Reshaping a nanobody against a bacterial HEAT repeat protein

The target is a bacterial protein containing HEAT repeats, which are stacked pairs of helices. The binder is a 126-residue nanobody, numbered sequentially along its chain.

Target sequence: MVKVDIYRSVLRELEDWDQYLLDESCLPGPRANLELIKAVAEEGTEERFMNYLSLDSAIAPFGSAAEFLPICGVVGLGSLIAQGRVELLELLRSFSSDIRWRIREGVAIALQRIGESNIHVLLNEMAEWSEGSLLEKRSVVAALCEPKLLNHQKHINVVLQVLDKITFNIISEQNRKSNDFKILRKSLGYGWSVVVAADPEDGKKYMEKWLAHDDKDIRWIMKENLRKKRLEKMDLDWTRRWKAELGVN

Starting nanobody: QVQLQESGGGLVMTGGSLRLSCAVSGRTSNLAAMAWFRQAPGKEREFVSGMYLAVGRTYSADSVKDRFTISRDKTKNTVYLQMNSLKPEDTAVYYCAAAPYIRGGGRIDESTFTYWGQGTQVTVSS

Predicted structure:
């Protein structure tokens, strides 16, 4: 984007990135400066990213401007991995469970950058994370359910299989009251809508078995997806029929 | 590639004050943390006070946190240790240290630091 290029030019001429990043972070606030994060990911060094990643929640707490630096570190790690540093995927994975939700969002952005560079690296890694913790599964949903990655039917079919597996695992989850479970469930509450809209033919077939399921959390997930305008735009009659079936207004 | 030079040490009476300086030169753009350590005769080197440079957050050992303050002047590339209410047990060689990165969880200990100054003697007389 043009704004990212402007930030990149500024960073190339700055002596003190840290103060500039804190000042321009838009934190505290509802949305961090994503364009600046992308510019840092493209212009920063590995040493800078590692320094930022070392800033834990005691040092760079949730909601503070300081939180912006570890976000930049995580997305920067994604740039290094996209450039071939695949050994860093384990480090990136460790941030999927950060207590700060913006750091976890940074992991999703990093994964999407990796997928833009090499979708096969992303899909292979997400297969492993999909068998991990609730928050690792959440990262899989957040990364893969991105329209800009859903360009080829064979890749969309892999994503449908991964979503199907993660959704099935909801049924056997032992602690459904945990915050981590609710975070995963929330991501599934939009993720189906994104993937189904990208491939309506196969996507509807996968989603319909879950739409018919009577598990309370599966029903919650399906109702949330049906509320997304994305599905109405894809197929209004299909969406209204299932909304009526599940009692969604 | 980073050089650290301490100054400001000397002899001071109990209850007095002293300010140590650490001039930082070389390639300083990638430093994550700076700290002061001290070593009394016959004892192991111990952490005194540190700063996470990107966010300016500081912390100090419990024994000095009410009396010592670490600070930084970016324009002079200098880190300071202001030492107030000095006691004889503060007598030590004080070292400035710098780290290019901080590993796992942001903890600062002696192994974190790659670059060290030569030290400056502080002697507190009764």

The target's site combines helix residues Asp18, Glu47, Asn51, Ser54 and Ala66 with loop residues Asp16 and Ile59, mixing acidic, polar and greasy surfaces. Nothing here is measured: all structures and effects on binding are a model's predictions. Each variant is built on the working design, the best so far, and compared with it. Changes always refer to the binder.

1. Problem: In the binder, Leu31 of CDR1 has no steady contact, while in CDR3 Pro100 makes a backbone hydrogen bond to target Asn51 and Gly106 grazes target Ser54, Asp56 and Ile59. What does L31V/P100H/G106P do? Solution: It brings a predicted loss, with no reliable placement on the target. Moving a proline may disturb CDR3's shape, but the three effects cannot be separated.

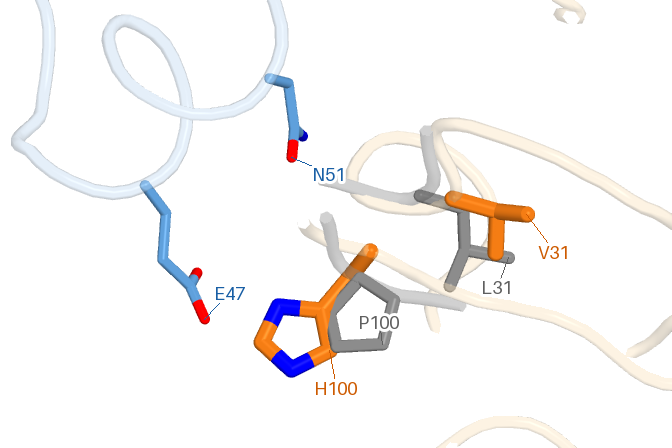
P100H and L31V near target Glu47 and Asn51, with old side chains gray, new ones orange and target residues blue. Here and below, any dashes link polar atoms that lie close in one sampled model; the text counts only contacts that most of the models share.

2. Problem: Binder Arg57 in CDR2 rests on target Ile59 and hydrogen-bonds to its backbone, Pro100 bonds to target Asn51, and Gly105 brushes target Ser54 and Asp56. How does R57T/P100V/G105P fare? Solution: Predicted binding is essentially unchanged, and the starting design stays. Thr57 and Val100 preserve the old contacts, which may explain the tie, while Pro105 settles against target Asp56.

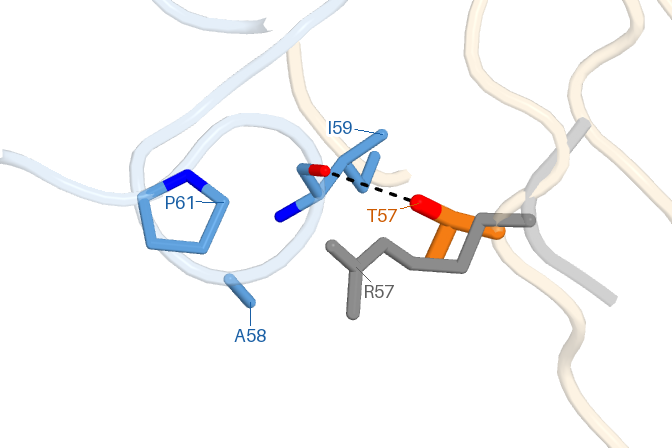
R57T beside target Ala58, Ile59 and Pro61.

3. Problem: Binder Tyr52 in CDR2 lies against target Ile59. What follows from Y52F, which removes only its hydroxyl? Solution: A predicted loss follows, and the pose becomes uncertain. The hydroxyl seems to matter, although it has no evident hydrogen bond to the target to explain why.

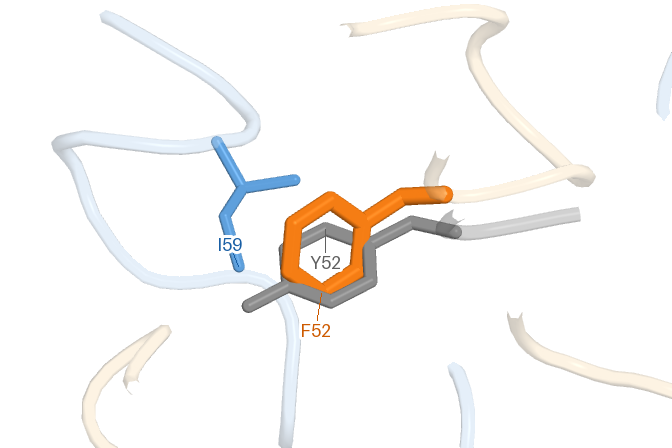
Y52F beside target Ile59.

4. Problem: Binder Leu31 lacks a steady partner, Tyr52 touches target Ile59, and Val55 touches target Ala66. What about L31Y/Y52S/V55E? Solution: The result is a predicted loss, without a dependable pose. Removing the ring at 52 and putting a charge beside nonpolar Ala66 are both plausible causes.

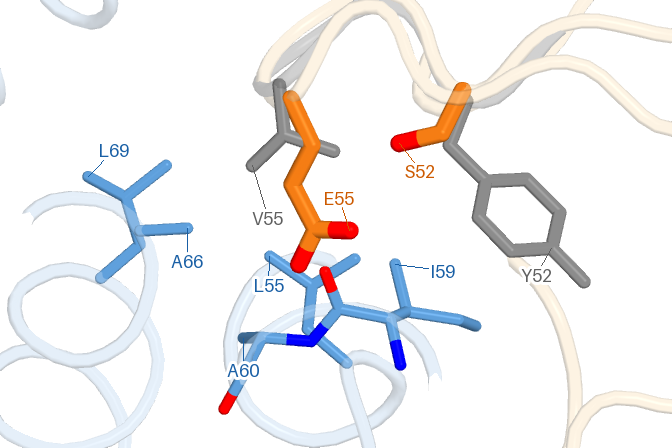
V55E and Y52S laid onto the earlier pose, near target Leu55, Ile59 and Ala66.

5. Problem: Binder Arg57 supplies both packing and a hydrogen bond at target Ile59. How does R57N compare? Solution: The model predicts a loss and cannot place the binder with confidence. Short length alone is an unlikely reason, since threonine kept both contacts in variant 2.

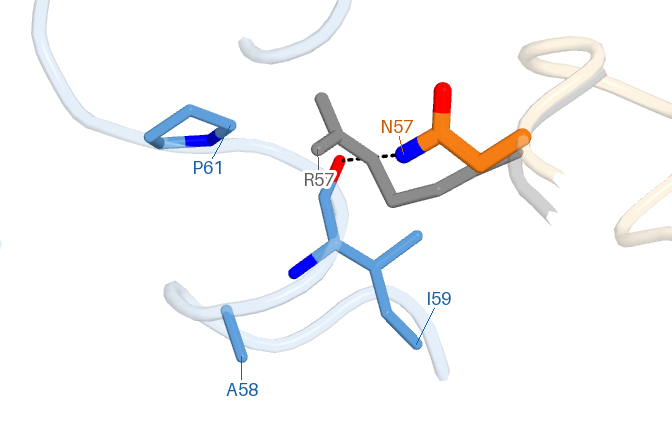
R57N near target Ala58, Ile59 and Pro61.

6. Problem: Binder Asn30 touches target Glu47 and bonds through its backbone to Asn51, while Tyr52 meets target Ile59 and Ala54 meets target Asp18. What comes of N30P/Y52G/A54T? Solution: This is a predicted loss, with no settled pose. Proline cannot donate a backbone hydrogen bond and glycine has no side chain to pack, so either could be responsible.

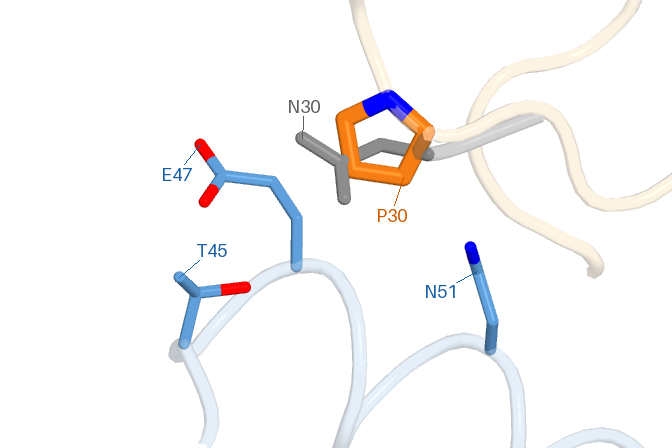
N30P laid onto the earlier pose, near target Thr45, Glu47 and Asn51.

7. Problem: Binder Gly105 only skims target Ser54 and Asp56. What happens with G105R? Solution: It gives a predicted gain and becomes the working design. Arg105 forms a salt bridge with target Asp98, leans on Phe95 and hydrogen-bonds to the Ser94 backbone. Its long, positively charged side chain probably helps by reaching an aromatic and acidic patch beyond glycine's range. Meanwhile, binder Ile102 gains a backbone bond to target Asn51 and Asn30 loses one.

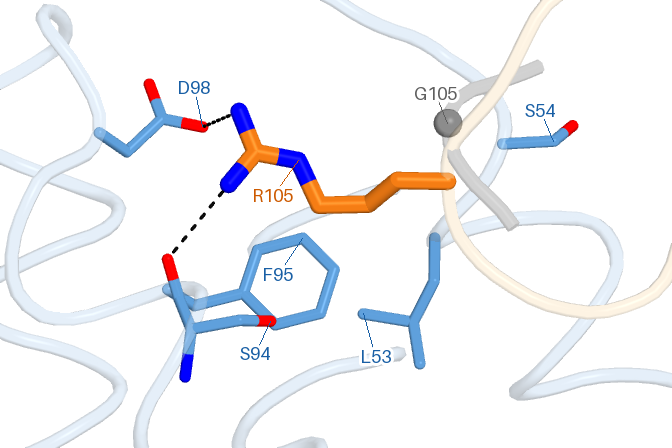
G105R with the old binder laid onto the new pose, near target Ser94, Phe95 and Asp98.

8. Problem: Binder Tyr52 now contacts target Leu55 and Ile59. What is the effect of Y52L? Solution: A large predicted loss results, leaving no trustworthy pose. As with phenylalanine, a greasy side chain appears insufficient, even beside two greasy partners.

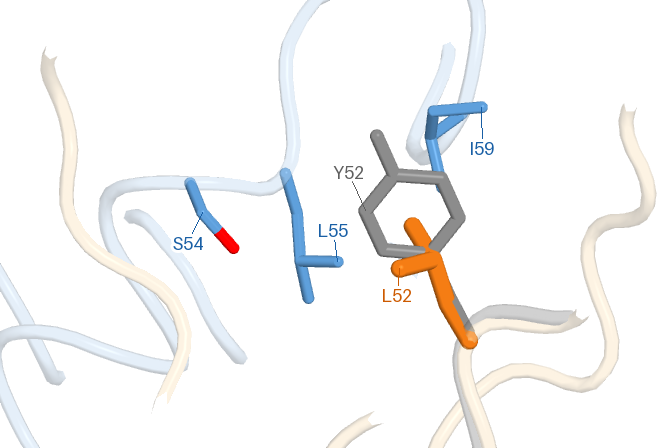
Y52L laid onto the earlier pose, near target Ser54, Leu55 and Ile59.

9. Problem: Binder Tyr52 covers target Leu55 and Ile59, Ile102 engages Asn51 and Ser54, and Arg105 reaches Ser94, Phe95 and Asp98. How does Y52N/I102L/R105P do? Solution: The predicted loss is large, and the binder's position is unresolved. Both the tyrosine and the salt-bridging arginine are gone, so little can be concluded about Leu102.

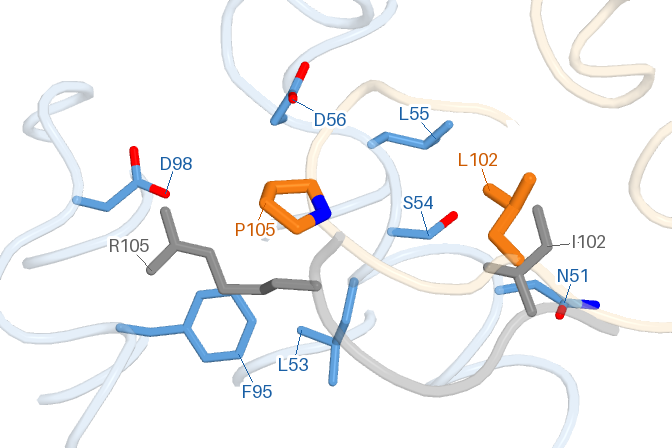
R105P and I102L laid onto the earlier pose, near target Asn51, Ser54, Phe95 and Asp98.

10. Problem: Binder Arg105 pairs with target Asp98 and contacts Ser94 and Phe95. Where does R105Q lead? Solution: The prediction is about level, so Arg105 stays. Gln105 hydrogen-bonds to the target's Leu53 backbone and nestles among Ser54, Asp56 and Phe95. These neutral contacts apparently compensate for the salt bridge.

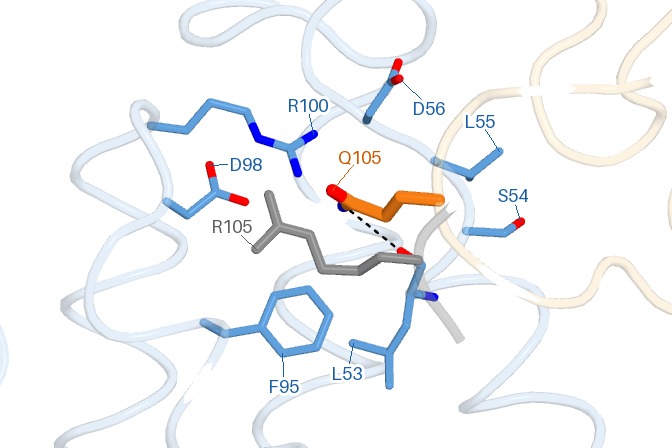
R105Q among target Leu53, Ser54, Asp56, Phe95 and Asp98.

11. Problem: Binder Arg57 now bonds to the target's Ala58 backbone and touches Ile59, Gly104 shares a backbone bond with target Ser54, and Arg105 holds the Asp98 patch. What does R57K/G104Y/R105K bring? Solution: There is no clear predicted difference, and the changes are not kept. Lys57 retains both contacts. Lys105 has no steady partner, but Tyr104 lies against target Leu91 and Phe95, perhaps offsetting that.

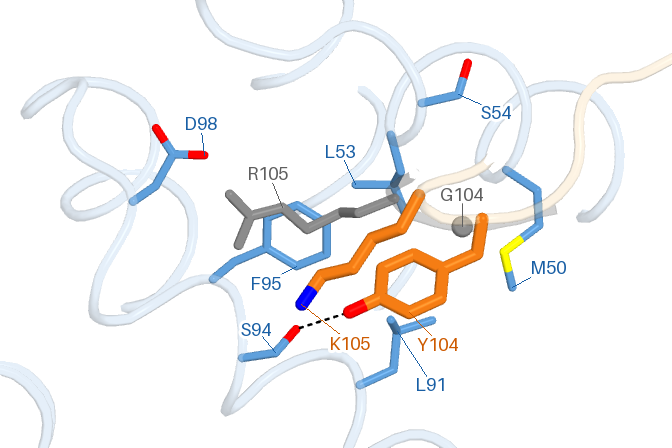
R105K and G104Y near target Ser54, Leu91, Phe95 and Asp98.

12. Problem: Binder Arg57 contacts target Ala58 and Ile59. How does R57L turn out? Solution: It ends in a predicted loss and an uncertain pose. Leucine might seem to suit Ile59, but its side chain cannot hydrogen-bond. Polarity cannot be the whole explanation, because asparagine also loses.

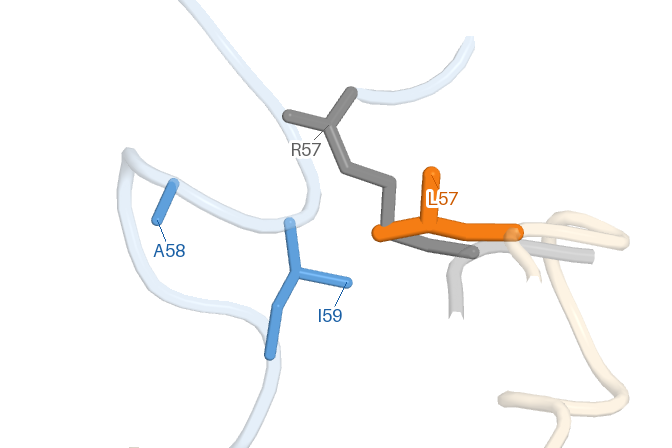
R57L beside target Ala58 and Ile59.

13. Problem: Binder Glu110 in CDR3 has no lasting contact with the target. What does E110P do? Solution: A predicted gain makes this the working design. Pro110 has no steady contact either, but the pose shifts. Binder Leu31 gains a backbone bond to target Asn51, Tyr52 reaches Ser54, and Tyr101 reaches Leu53. Binder Ile102 gives up its Asn51 bond and Ser54 packing, and Arg105 its Ser94 bond. The effect is presumably indirect, through a stiffer loop or one less negative charge near an acidic site.

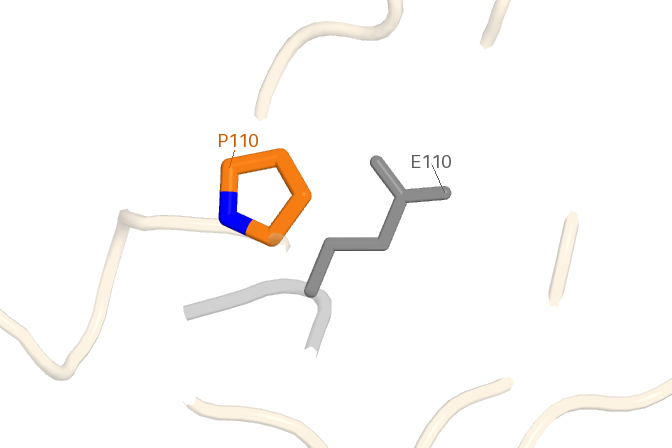
E110P, with no target residue close enough to be drawn.

14. Problem: Binder Tyr101 in CDR3 sits against target Met50, Leu53 and Ser54. What follows from Y101H? Solution: The model predicts a large loss and finds no convincing pose. Histidine's smaller, more polar ring probably covers this mostly nonpolar surface poorly.

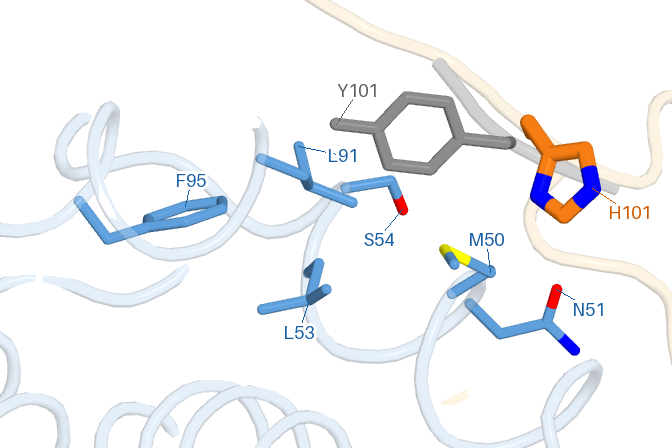
Y101H near target Met50, Leu53 and Ser54.

15. Problem: Binder Tyr52 now spans target Ser54, Leu55 and Ile59. What is the result of Y52G alone? Solution: It causes a large predicted loss, with no reliable pose. Removing the side chain likely leaves a gap over all three residues and loosens CDR2.

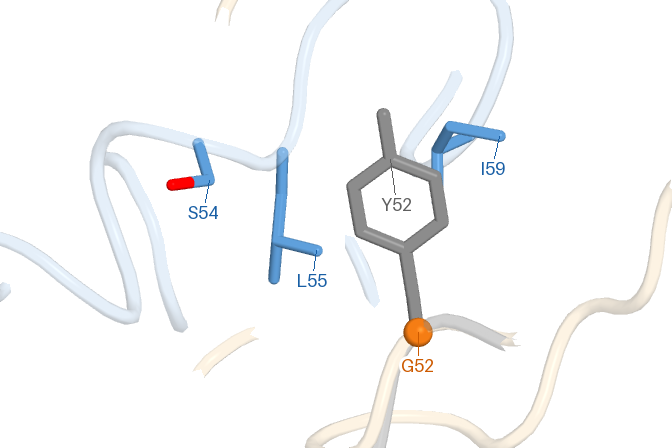
Y52G laid onto the earlier pose, near target Ser54, Leu55 and Ile59.

16. Problem: Binder Asn30 touches target Glu47, Arg103 grazes target Leu91, Ser94 and Phe95, and Thr112 has no steady contact. How does N30S/R103P/T112E fare? Solution: Predicted binding suffers a large loss, and placement is unclear. Proline may distort CDR3, and the net charge becomes more negative against an acidic site, but no change is isolated.

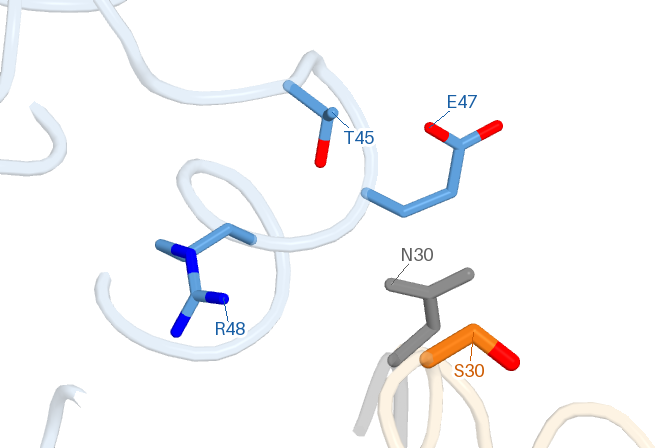
N30S laid onto the earlier pose, near target Thr45, Glu47 and Arg48.

17. Problem: Binder Leu31 makes a backbone bond to target Asn51, Arg57 contacts target Ala58 and Ile59, and Thr112 has no steady partner. What comes of L31P/R57H/T112G? Solution: The predicted gain is large, and all three changes are kept. Pro31 only brushes Asn51, His57 keeps the Ile59 packing without the hydrogen bond, and Gly112 makes no steady contact. The new bonds lie elsewhere: binder Ser29 to target Glu47, Asn30 to Asn51, and Arg103 to the Leu53 backbone, although Asn30 leaves Glu47. The loops may be better seated, but no single change can be credited.

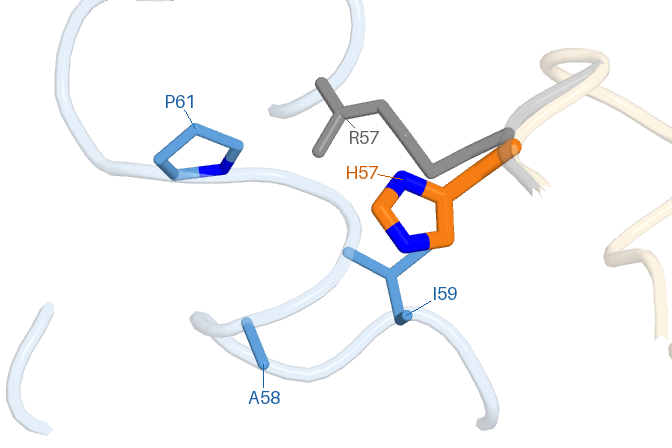
R57H beside target Ala58, Ile59 and Pro61.

Variant 17 is the best overall. It carries L31P/R57H/G105R/E110P/T112G, with a confidently modelled interface and a large predicted gain over the start.

Final nanobody: QVQLQESGGGLVMTGGSLRLSCAVSGRTSNPAAMAWFRQAPGKEREFVSGMYLAVGHTYSADSVKDRFTISRDKTKNTVYLQMNSLKPEDTAVYYCAAAPYIRGRGRIDPSGFTYWGQGTQVTVSS

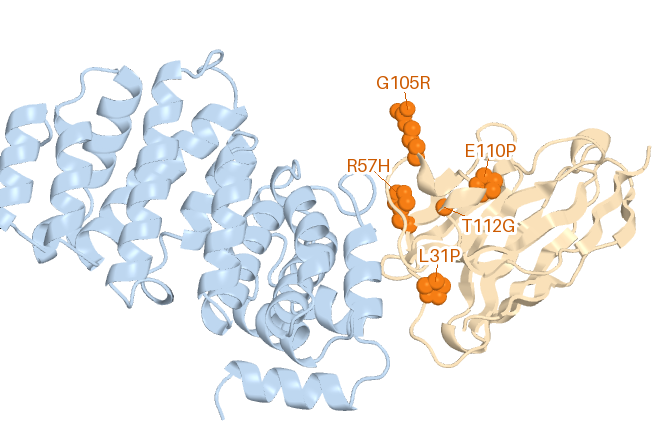
The final complex, with the target pale blue, the binder pale orange and side chains that differ from the start as orange spheres.

The predictions favor two binder tyrosines: Tyr52 over target Ser54, Leu55 and Ile59, and Tyr101 over Met50, Leu53 and Ser54. Around them, binder Ser29 and Asn30 hydrogen-bond to target Glu47 and Asn51, while small Ala54 and Val55 fit against Asp18 and Ala66. Position 57 needs to lie against Ile59, as arginine, histidine, threonine and lysine all do.

Positive side chains suit the target's aspartates in the final model: binder Lys74 pairs with Asp16, Arg107 with Asp56, and Arg103 with Asp98, despite nearby target Arg100. Arg103 also covers Phe95, so Arg105 no longer holds that patch. Arginine or glutamine at 105 does better than glycine in the earlier pose, and proline is favored at 110 without touching the target. The predictions argue against replacing either tyrosine, even conservatively, and against asparagine or leucine at 57.